# Nanobody side chains against a DUF1905 protein

The target was a bacterial DUF1905 domain-containing protein.

Target sequence: MDPDQEYSFKAELWRSGAAQASWYFLTVPLEISQQIRFMAGKTRGFGSIRVRATVRKSRWNTSLFPDKASGCYFLPVKADVRRAQAIREGDSVSVDLKIG

Starting nanobody, numbered sequentially along the chain: EVQLVESGGGLVQPGGSLTLSCAASGFTVSRYIMAWYRQAPGKKRELVAGINVLDTITYMDSVKGRFTISRDNAKNSVYLQMNSLRAEDTAVYYCAAQNILSADGVDYWGQGTLVTVSS

Structure prediction before any mutation:
Amino acid sequence: MDPDQEYSFKAELWRSGAAQASWYFLTVPLEISQQIRFMAGKTRGFGSIRVRATVRKSRWNTSLFPDKASGCYFLPVKADVRRAQAIREGDSVSVDLKIG
Amino acid sequence: EVQLVESGGGLVQPGGSLTLSCAASGFTVSRYIMAWYRQAPGKKRELVAGINVLDTITYMDSVKGRFTISRDNAKNSVYLQMNSLRAEDTAVYYCAAQNILSADGVDYWGQGTLVTVSS
Repeated sequence: MDPDQEYSFKAELWRSGAAQASWYFLTVPLEISQQIRFMAGKTRGFGSIRVRATVRKSRWNTSLFPDKASGCYFLPVKADVRRAQAIREGDSVSVDLKIG
Repeated sequence: EVQLVESGGGLVQPGGSLTLSCAASGFTVSRYIMAWYRQAPGKKRELVAGINVLDTITYMDSVKGRFTISRDNAKNSVYLQMNSLRAEDTAVYYCAAQNILSADGVDYWGQGTLVTVSS
């Protein structure tokens, strides 16, 4: 049994370029993404990693979404979190992740 | 109510081509990871191709260069173009949708469409 994995970082909120479906993400820095991938080993489906995310006063369960091109994970930030914490595209926010 | 309805299966000769379609209702295909799985008799269901919410595409090795997945957001549909078909491609093909937040698997399955590759 691995110990709990916890990470902290700052990232800028960005919006997907997909014209008809806007997704908002925070990019997990490459070094942290590499650590998460190494500790996870094999994953099911498309390689998503279950996490609990904390941004300001919001804490919610979600999954990290792998991006092969950058080697980074992306953290989706749902609309109710964005509204509750008043975060908009371009804002830099501190993120705490707990894996599992 | 969520539905995934596959169509386009059938009998085809080796080397032939077939296009599978998946019409979705009850959700927007661009907001989900959309995928095609297949299951041959006596085998486990396996991922064939997928397209994620950022339009990144994944194929199983044995179909690369032969199969093409695509998504039409205006028709809320996903397609699988299958070329150079082989006997081992014979299977029931399933359209699948997976929430981007899910680590464990598919949220919605279609009923499947049979593809038979035989002389």

All structures and effects on binding described here were computed, and none has been tested by experiment.

## The CDR1 and CDR3 contacts

The first variant combined two swaps in the binder, Arg31 to Met in CDR1 and Val106 to Ile in CDR3, and the pair was predicted to be beneficial for binding. Arg31 had rested against the target's Trp23. Met31 kept that contact, extended it to target Ala21 and Ser22, and made a backbone hydrogen bond with Trp23, although binder Leu54 lost touch with target Phe25. A flexible, uncharged side chain plausibly suited this patch better. Position 106 had no persistent contact before or after, but the swaps were not separated, so neither could take sole credit. Both went into the template, the best design so far and the base for the next variant.

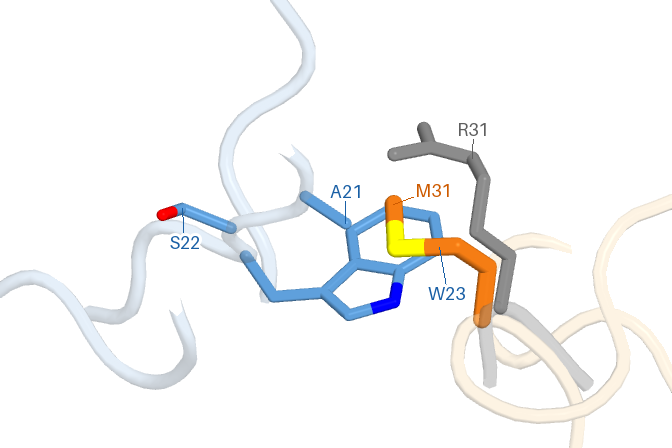
Arg31 to Met beside target Ala21, Ser22 and Trp23, with the old side chain gray, the new one orange and target residues blue. Here and below, any dashes link polar atoms that lie close in one sampled model; a bond that most other predictions lack is treated as absent in the text.

For Ser102 to Asn in CDR3, the predicted outcome was a gain of affinity. The serine had made a backbone hydrogen bond with target Ser63, whereas the asparagine only grazed that residue, so the contacts did not explain the gain. Asn102 joined the template.

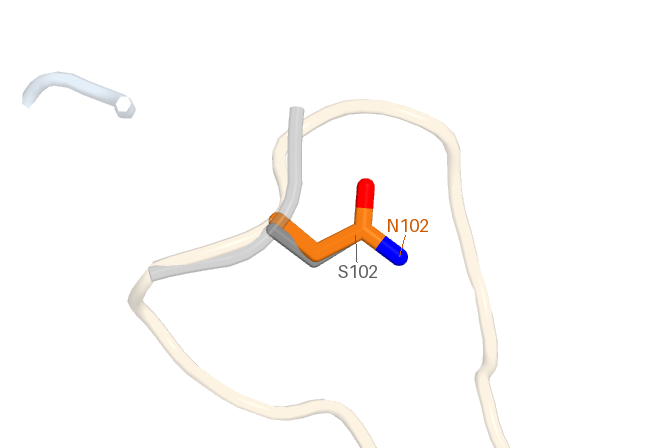
Ser102 to Asn, with no target residue near enough to be drawn.

Once Ile33 in CDR1 was swapped to Asp, the modelled interaction was severely undermined. Ile33 had packed against the target's Phe46 and Phe65, and with aspartate the binder could not be placed reliably. Burying a carboxylate against two phenyl rings would cost it its water and offer little in return, which was the likely trouble. The template kept Ile33.

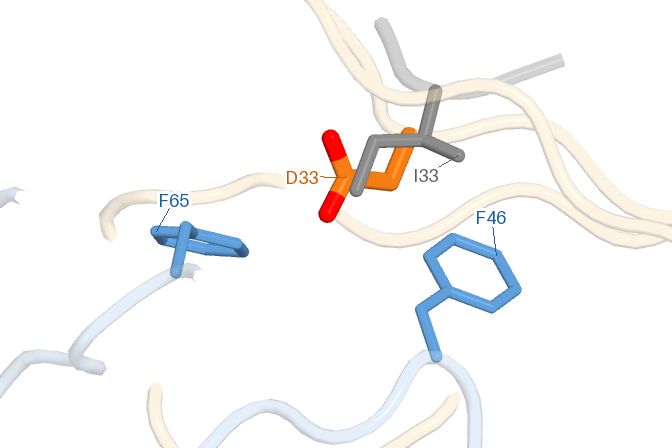
Ile33 to Asp, with target Phe46 and Phe65.

## CDR2 and the polar patch around target Arg50

Leu54 to Phe in CDR2 was predicted to be strongly detrimental to binding. In the template, Leu54 lay against target Trp14, Phe65 and Phe74, while the new ring met Phe25 and Phe74. Binder Asn52 and Thr56 gained hydrogen bonds to the backbone of target Pro66, and framework Leu47 reached target Gly45. However, binder Asn52 and Val53 came off target Phe65, and binder Ile100 came off target Pro76. The larger side chain seemed to shift the interface at the expense of existing packing, and the leucine stayed.

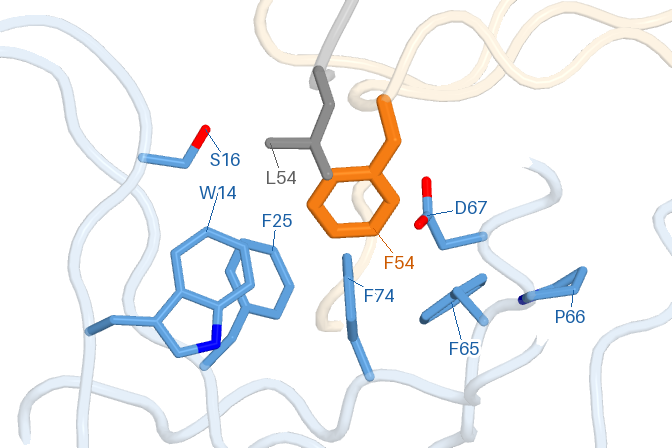
Leu54 to Phe among target residues including Trp14, Phe25, Phe65 and Phe74.

With Ala103 to His in CDR3, the prediction was a loss of affinity. The alanine had sat against target Ser48 and Arg50. Histidine kept these contacts, added target Ile49, and hydrogen-bonded to target Ser48 and Ser63. The richer contacts did not account for the loss, though the new bonds may not have repaid the cost of desolvating the imidazole. The swap was dropped.

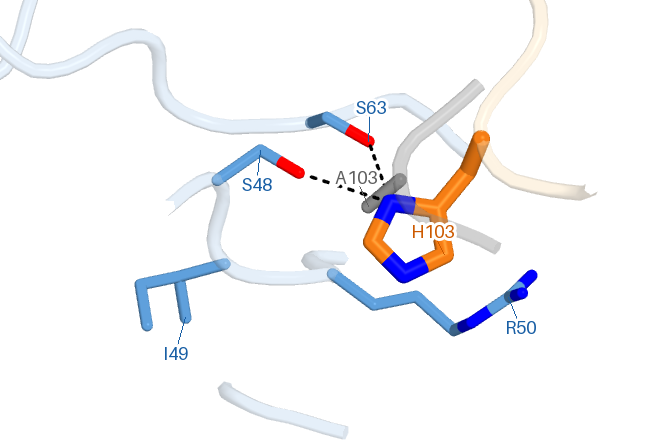
Ala103 to His, with target Ser48, Ile49, Arg50 and Ser63.

When the neighbouring Asp104 was swapped to Pro, the computed interaction was greatly weakened. Asp104 had formed a salt bridge with target Arg50 and a backbone hydrogen bond with target Arg44, and the variant had no dependable binding mode. Proline removes the charge and the backbone NH while restricting the loop, any of which could have mattered. Asp104 remained.

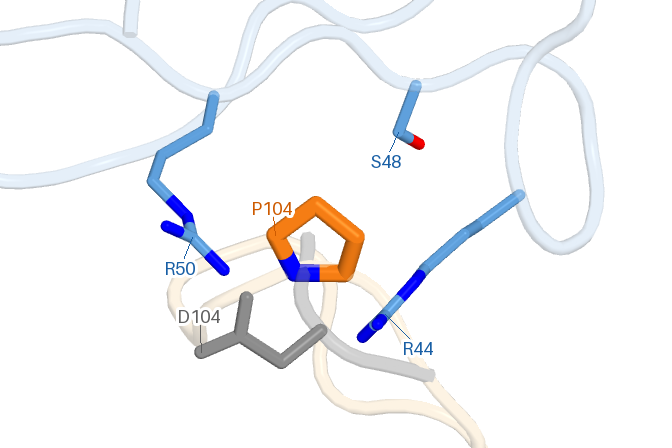
Asp104 to Pro, laid onto the template's pose, with target Arg44, Ser48 and Arg50.

Together, Leu54 to Ser in CDR2 and Ile100 to Leu in CDR3 were predicted to be highly detrimental. Leu54 had covered target Trp14, Phe65 and Phe74, and Ile100 had nestled among target Trp23, Phe25, Phe65 and Pro76. No convincing complex emerged for the variant. Serine offers little nonpolar surface and leucine branches differently from isoleucine, so either swap might have spoiled the fit to this aromatic face. Neither was kept.

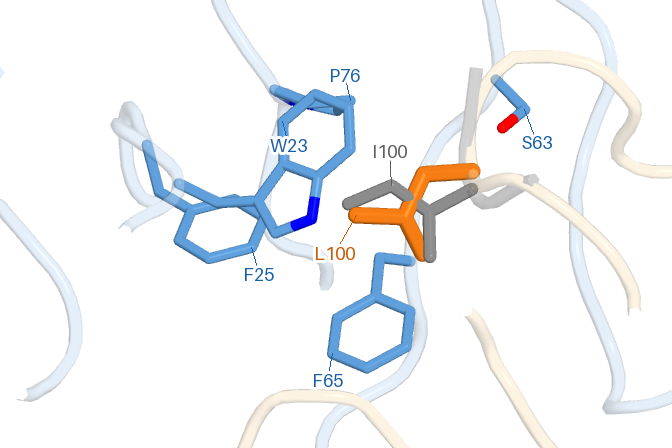
Ile100 to Leu, laid onto the template's pose, with target Trp23, Phe25, Ser63, Phe65 and Pro76.

For Thr56 to Glu in CDR2, the predicted outcome was a large loss of affinity. The threonine had only brushed target Asp67, yet with glutamate the binder's placement became uncertain. Repulsion between the two carboxylates was a reasonable guess at the cause. The template retained Thr56.

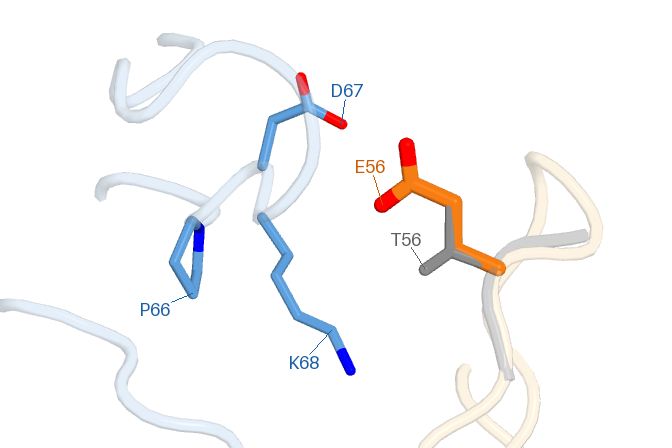
Thr56 to Glu, laid onto the template's pose, near target Pro66, Asp67 and Lys68.

## The aromatic surface facing CDR1

Once Ile33 to Val in CDR1 and Asn102 to Tyr in CDR3 were made together, the modelled interaction was badly undermined. Ile33 had engaged target Phe46 and Phe65, and Asn102 had lightly touched target Ser63, but the variant gave no trustworthy arrangement to compare. Valine may have left the rings poorly covered, or tyrosine may have been too bulky for its site. Both swaps were discarded.

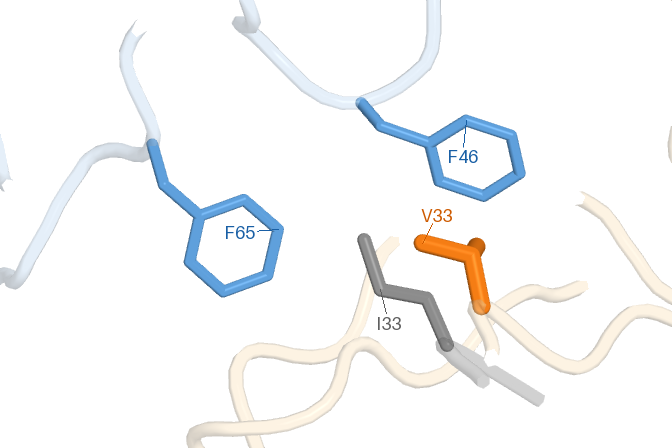
Ile33 to Val, with target Phe46 and Phe65.

Met31 to Trp in CDR1 was expected to be very detrimental to binding. The indole still met target Ala21 and Trp23, but the methionine's contact with target Ser22 and its backbone hydrogen bond with Trp23 were gone. Binder Leu101 also lost its packing against Trp23. A broad, rigid ring apparently could not settle where the slender methionine had, and Met31 stayed.

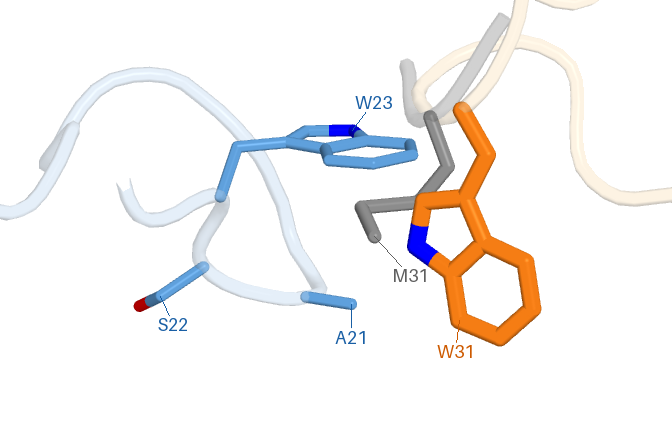
Met31 to Trp, with target Ala21, Ser22 and Trp23.

The next variant paired Ser30 to Ile in CDR1 with Leu54 to Ile in CDR2, for a predicted loss of affinity. Ile30 packed against target Ala21, which the serine had hardly reached. Ile54 held on to target Phe65 and Phe74 but traded Trp14 for Asp67, a poorer partner for a hydrocarbon. Binder Met31 also lost its contact with target Ser22 and its backbone hydrogen bond with target Trp23. The damage could have arisen in either loop, and the template was unchanged.

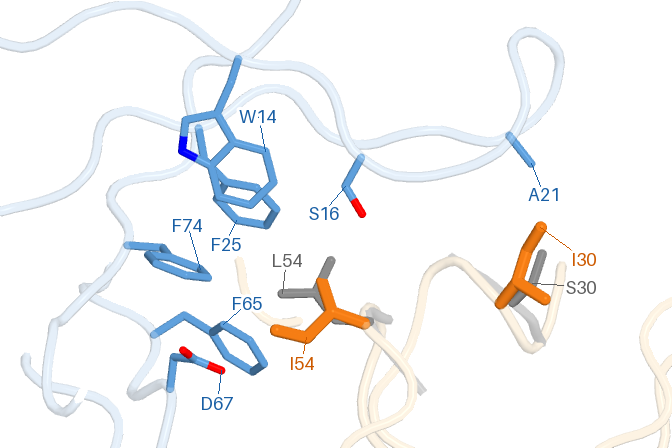
Leu54 to Ile and Ser30 to Ile, with target residues including Trp14, Ala21, Phe65, Asp67 and Phe74.

When Ile33 in CDR1 was swapped to Phe, the computed interaction was strengthened. Phe33 had the same target partners as the isoleucine, Phe46 and Phe65, but its neighbours rearranged. Binder Leu47 moved from target Phe46 to Gly45, binder Asn52 moved from target Phe65 to Phe46, and binder Ile100 gave up Phe65. A larger, aromatic side chain probably covered the two rings more fully, a reading consistent with the poor results for aspartate and for the variant containing valine. Phe33 entered the template.

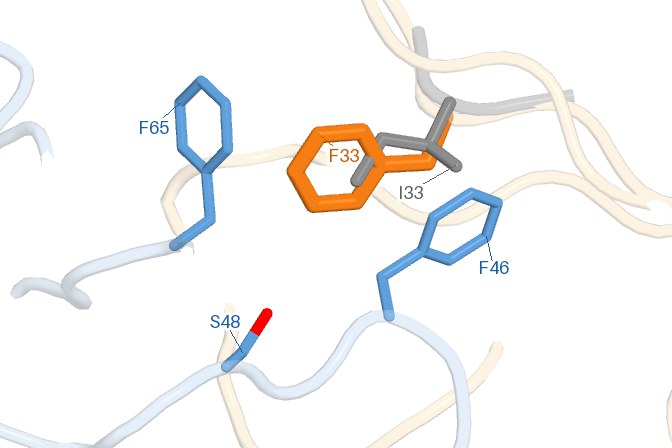
Ile33 to Phe, with target Phe46, Ser48 and Phe65.

## The salt bridge and the surroundings of target Phe46 and Phe65

Asp104 to Glu in CDR3 was predicted to be strongly detrimental. Both acids formed the salt bridge with target Arg50. Elsewhere, binder Leu54 gained target Phe25 and binder Asn52 lost target Phe46. These modest changes did not readily explain so large an effect, although holding the bridge with an extra methylene may have displaced the loop. Asp104 was retained.

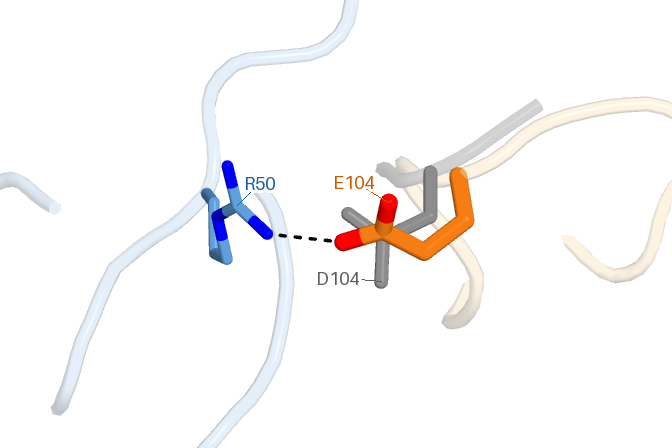
Asp104 to Glu, with target Arg50.

For Gly50 to Ser in CDR2, the prediction was a steep loss of affinity. The serine pressed against target Phe46, which the glycine had only skimmed. Binder Asn52 gained target Phe65, binder Gln98 gained target Phe46, and binder Ala103 made a backbone hydrogen bond with target Ser63. In exchange, binder Leu47 left target Gly45, and binder Met31 lost target Ser22 and its backbone hydrogen bond with target Trp23. Even a small side chain here may have nudged the whole binder out of its seat, and the glycine stayed.

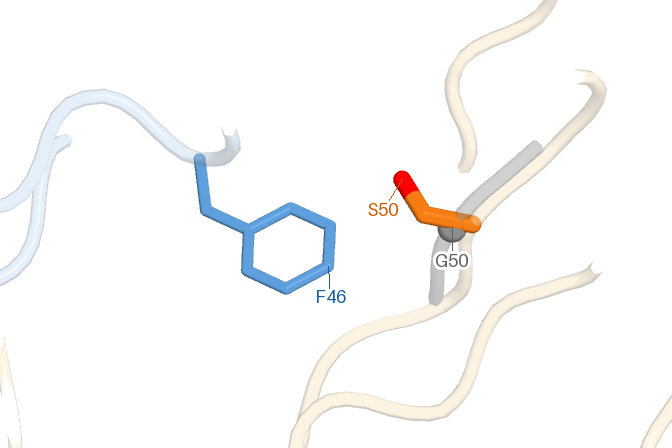
Gly50 to Ser, with target Phe46.

With Gly50 to Arg and Thr56 to Ile both made in CDR2, the modelled interaction was severely weakened. In the template, Gly50 lay just within reach of target Phe46, and Thr56 no longer had a consistent contact. The variant could not be positioned with confidence. Crowding by arginine would agree with the serine result, but a contribution from Ile56 could not be excluded. Neither swap was carried forward.

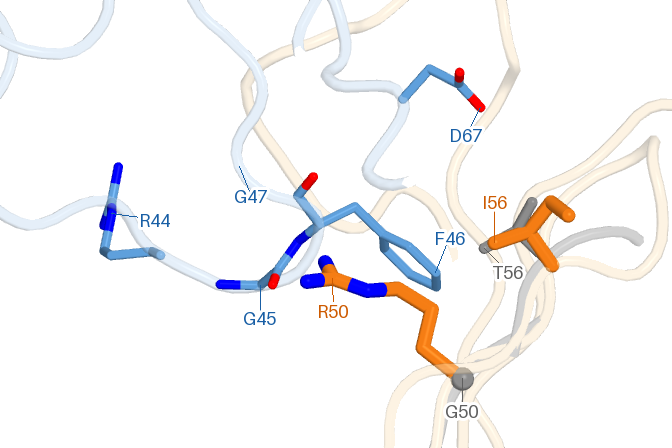
Gly50 to Arg and Thr56 to Ile, laid onto the template's pose, with target Arg44, Gly45, Phe46, Gly47 and Asp67.

Thr58 to Gln in CDR2, combined with Ile100 to Thr in CDR3, was predicted to be highly detrimental to binding. Thr58 had made only glancing contact with target Lys68, whereas Ile100 had packed against target Trp23, Phe25 and Pro76 and made a backbone hydrogen bond with target Ser63. The variant yielded no reliable complex. A smaller, polar residue in that hydrophobic site was the likelier cause, though it was not tested alone. Both swaps were set aside.

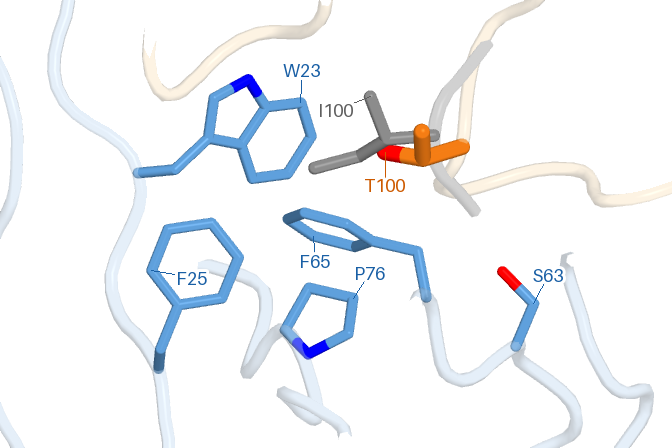
Ile100 to Thr, laid onto the template's pose, with target Trp23, Phe25, Ser63, Phe65 and Pro76.

## The interface as a whole

The best design carried Arg31 to Met, Ile33 to Phe, Ser102 to Asn and Val106 to Ile. It was predicted to bind far better than the starting nanobody, with moderate confidence in the modelled interface.

Final sequence: EVQLVESGGGLVQPGGSLTLSCAASGFTVSMYFMAWYRQAPGKKRELVAGINVLDTITYMDSVKGRFTISRDNAKNSVYLQMNSLRAEDTAVYYCAAQNILNADGIDYWGQGTLVTVSS

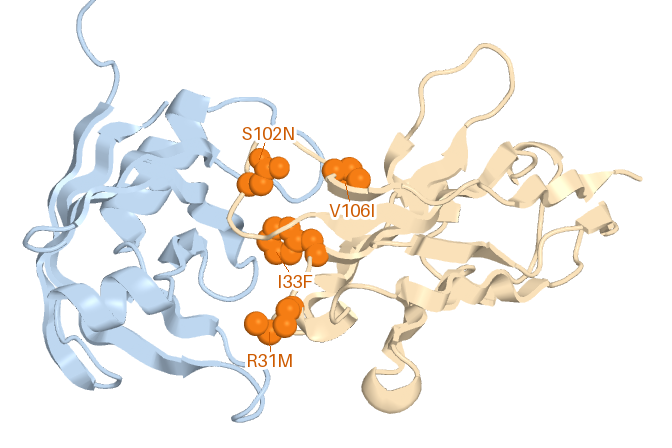
The final complex, with the target pale blue, the binder pale orange and the side chains that differ from the start as orange spheres.

The predictions favored a binder that covered the target's aromatic face with closely fitted nonpolar side chains. In CDR1, that meant phenylalanine at 33 against target Phe46 and Phe65, and flexible methionine at 31 beside target Trp23. In CDR2, Val53 met target Trp23 and Phe65, and leucine at 54 suited target Trp14, Phe65 and Phe74. In CDR3, Ile100 and Leu101 covered target Trp23 and Pro76, although Ile100 was only changed in paired swaps, and Val53 and Leu101 were never varied.

At the polar patch, the predictions preferred short binder side chains, with alanine at 103 and aspartate at 104 facing target Arg50. They also favored asparagine over serine at binder position 102, for no evident structural reason, and glycine at binder position 50, which probably left room for target Phe46. They disfavored acids at binder positions 33 and 56, bulky rings at 31, 54 and 103, and either proline or a longer acid at 104. New contacts alone were a poor guide, since several variants gained them and were still predicted to bind less well.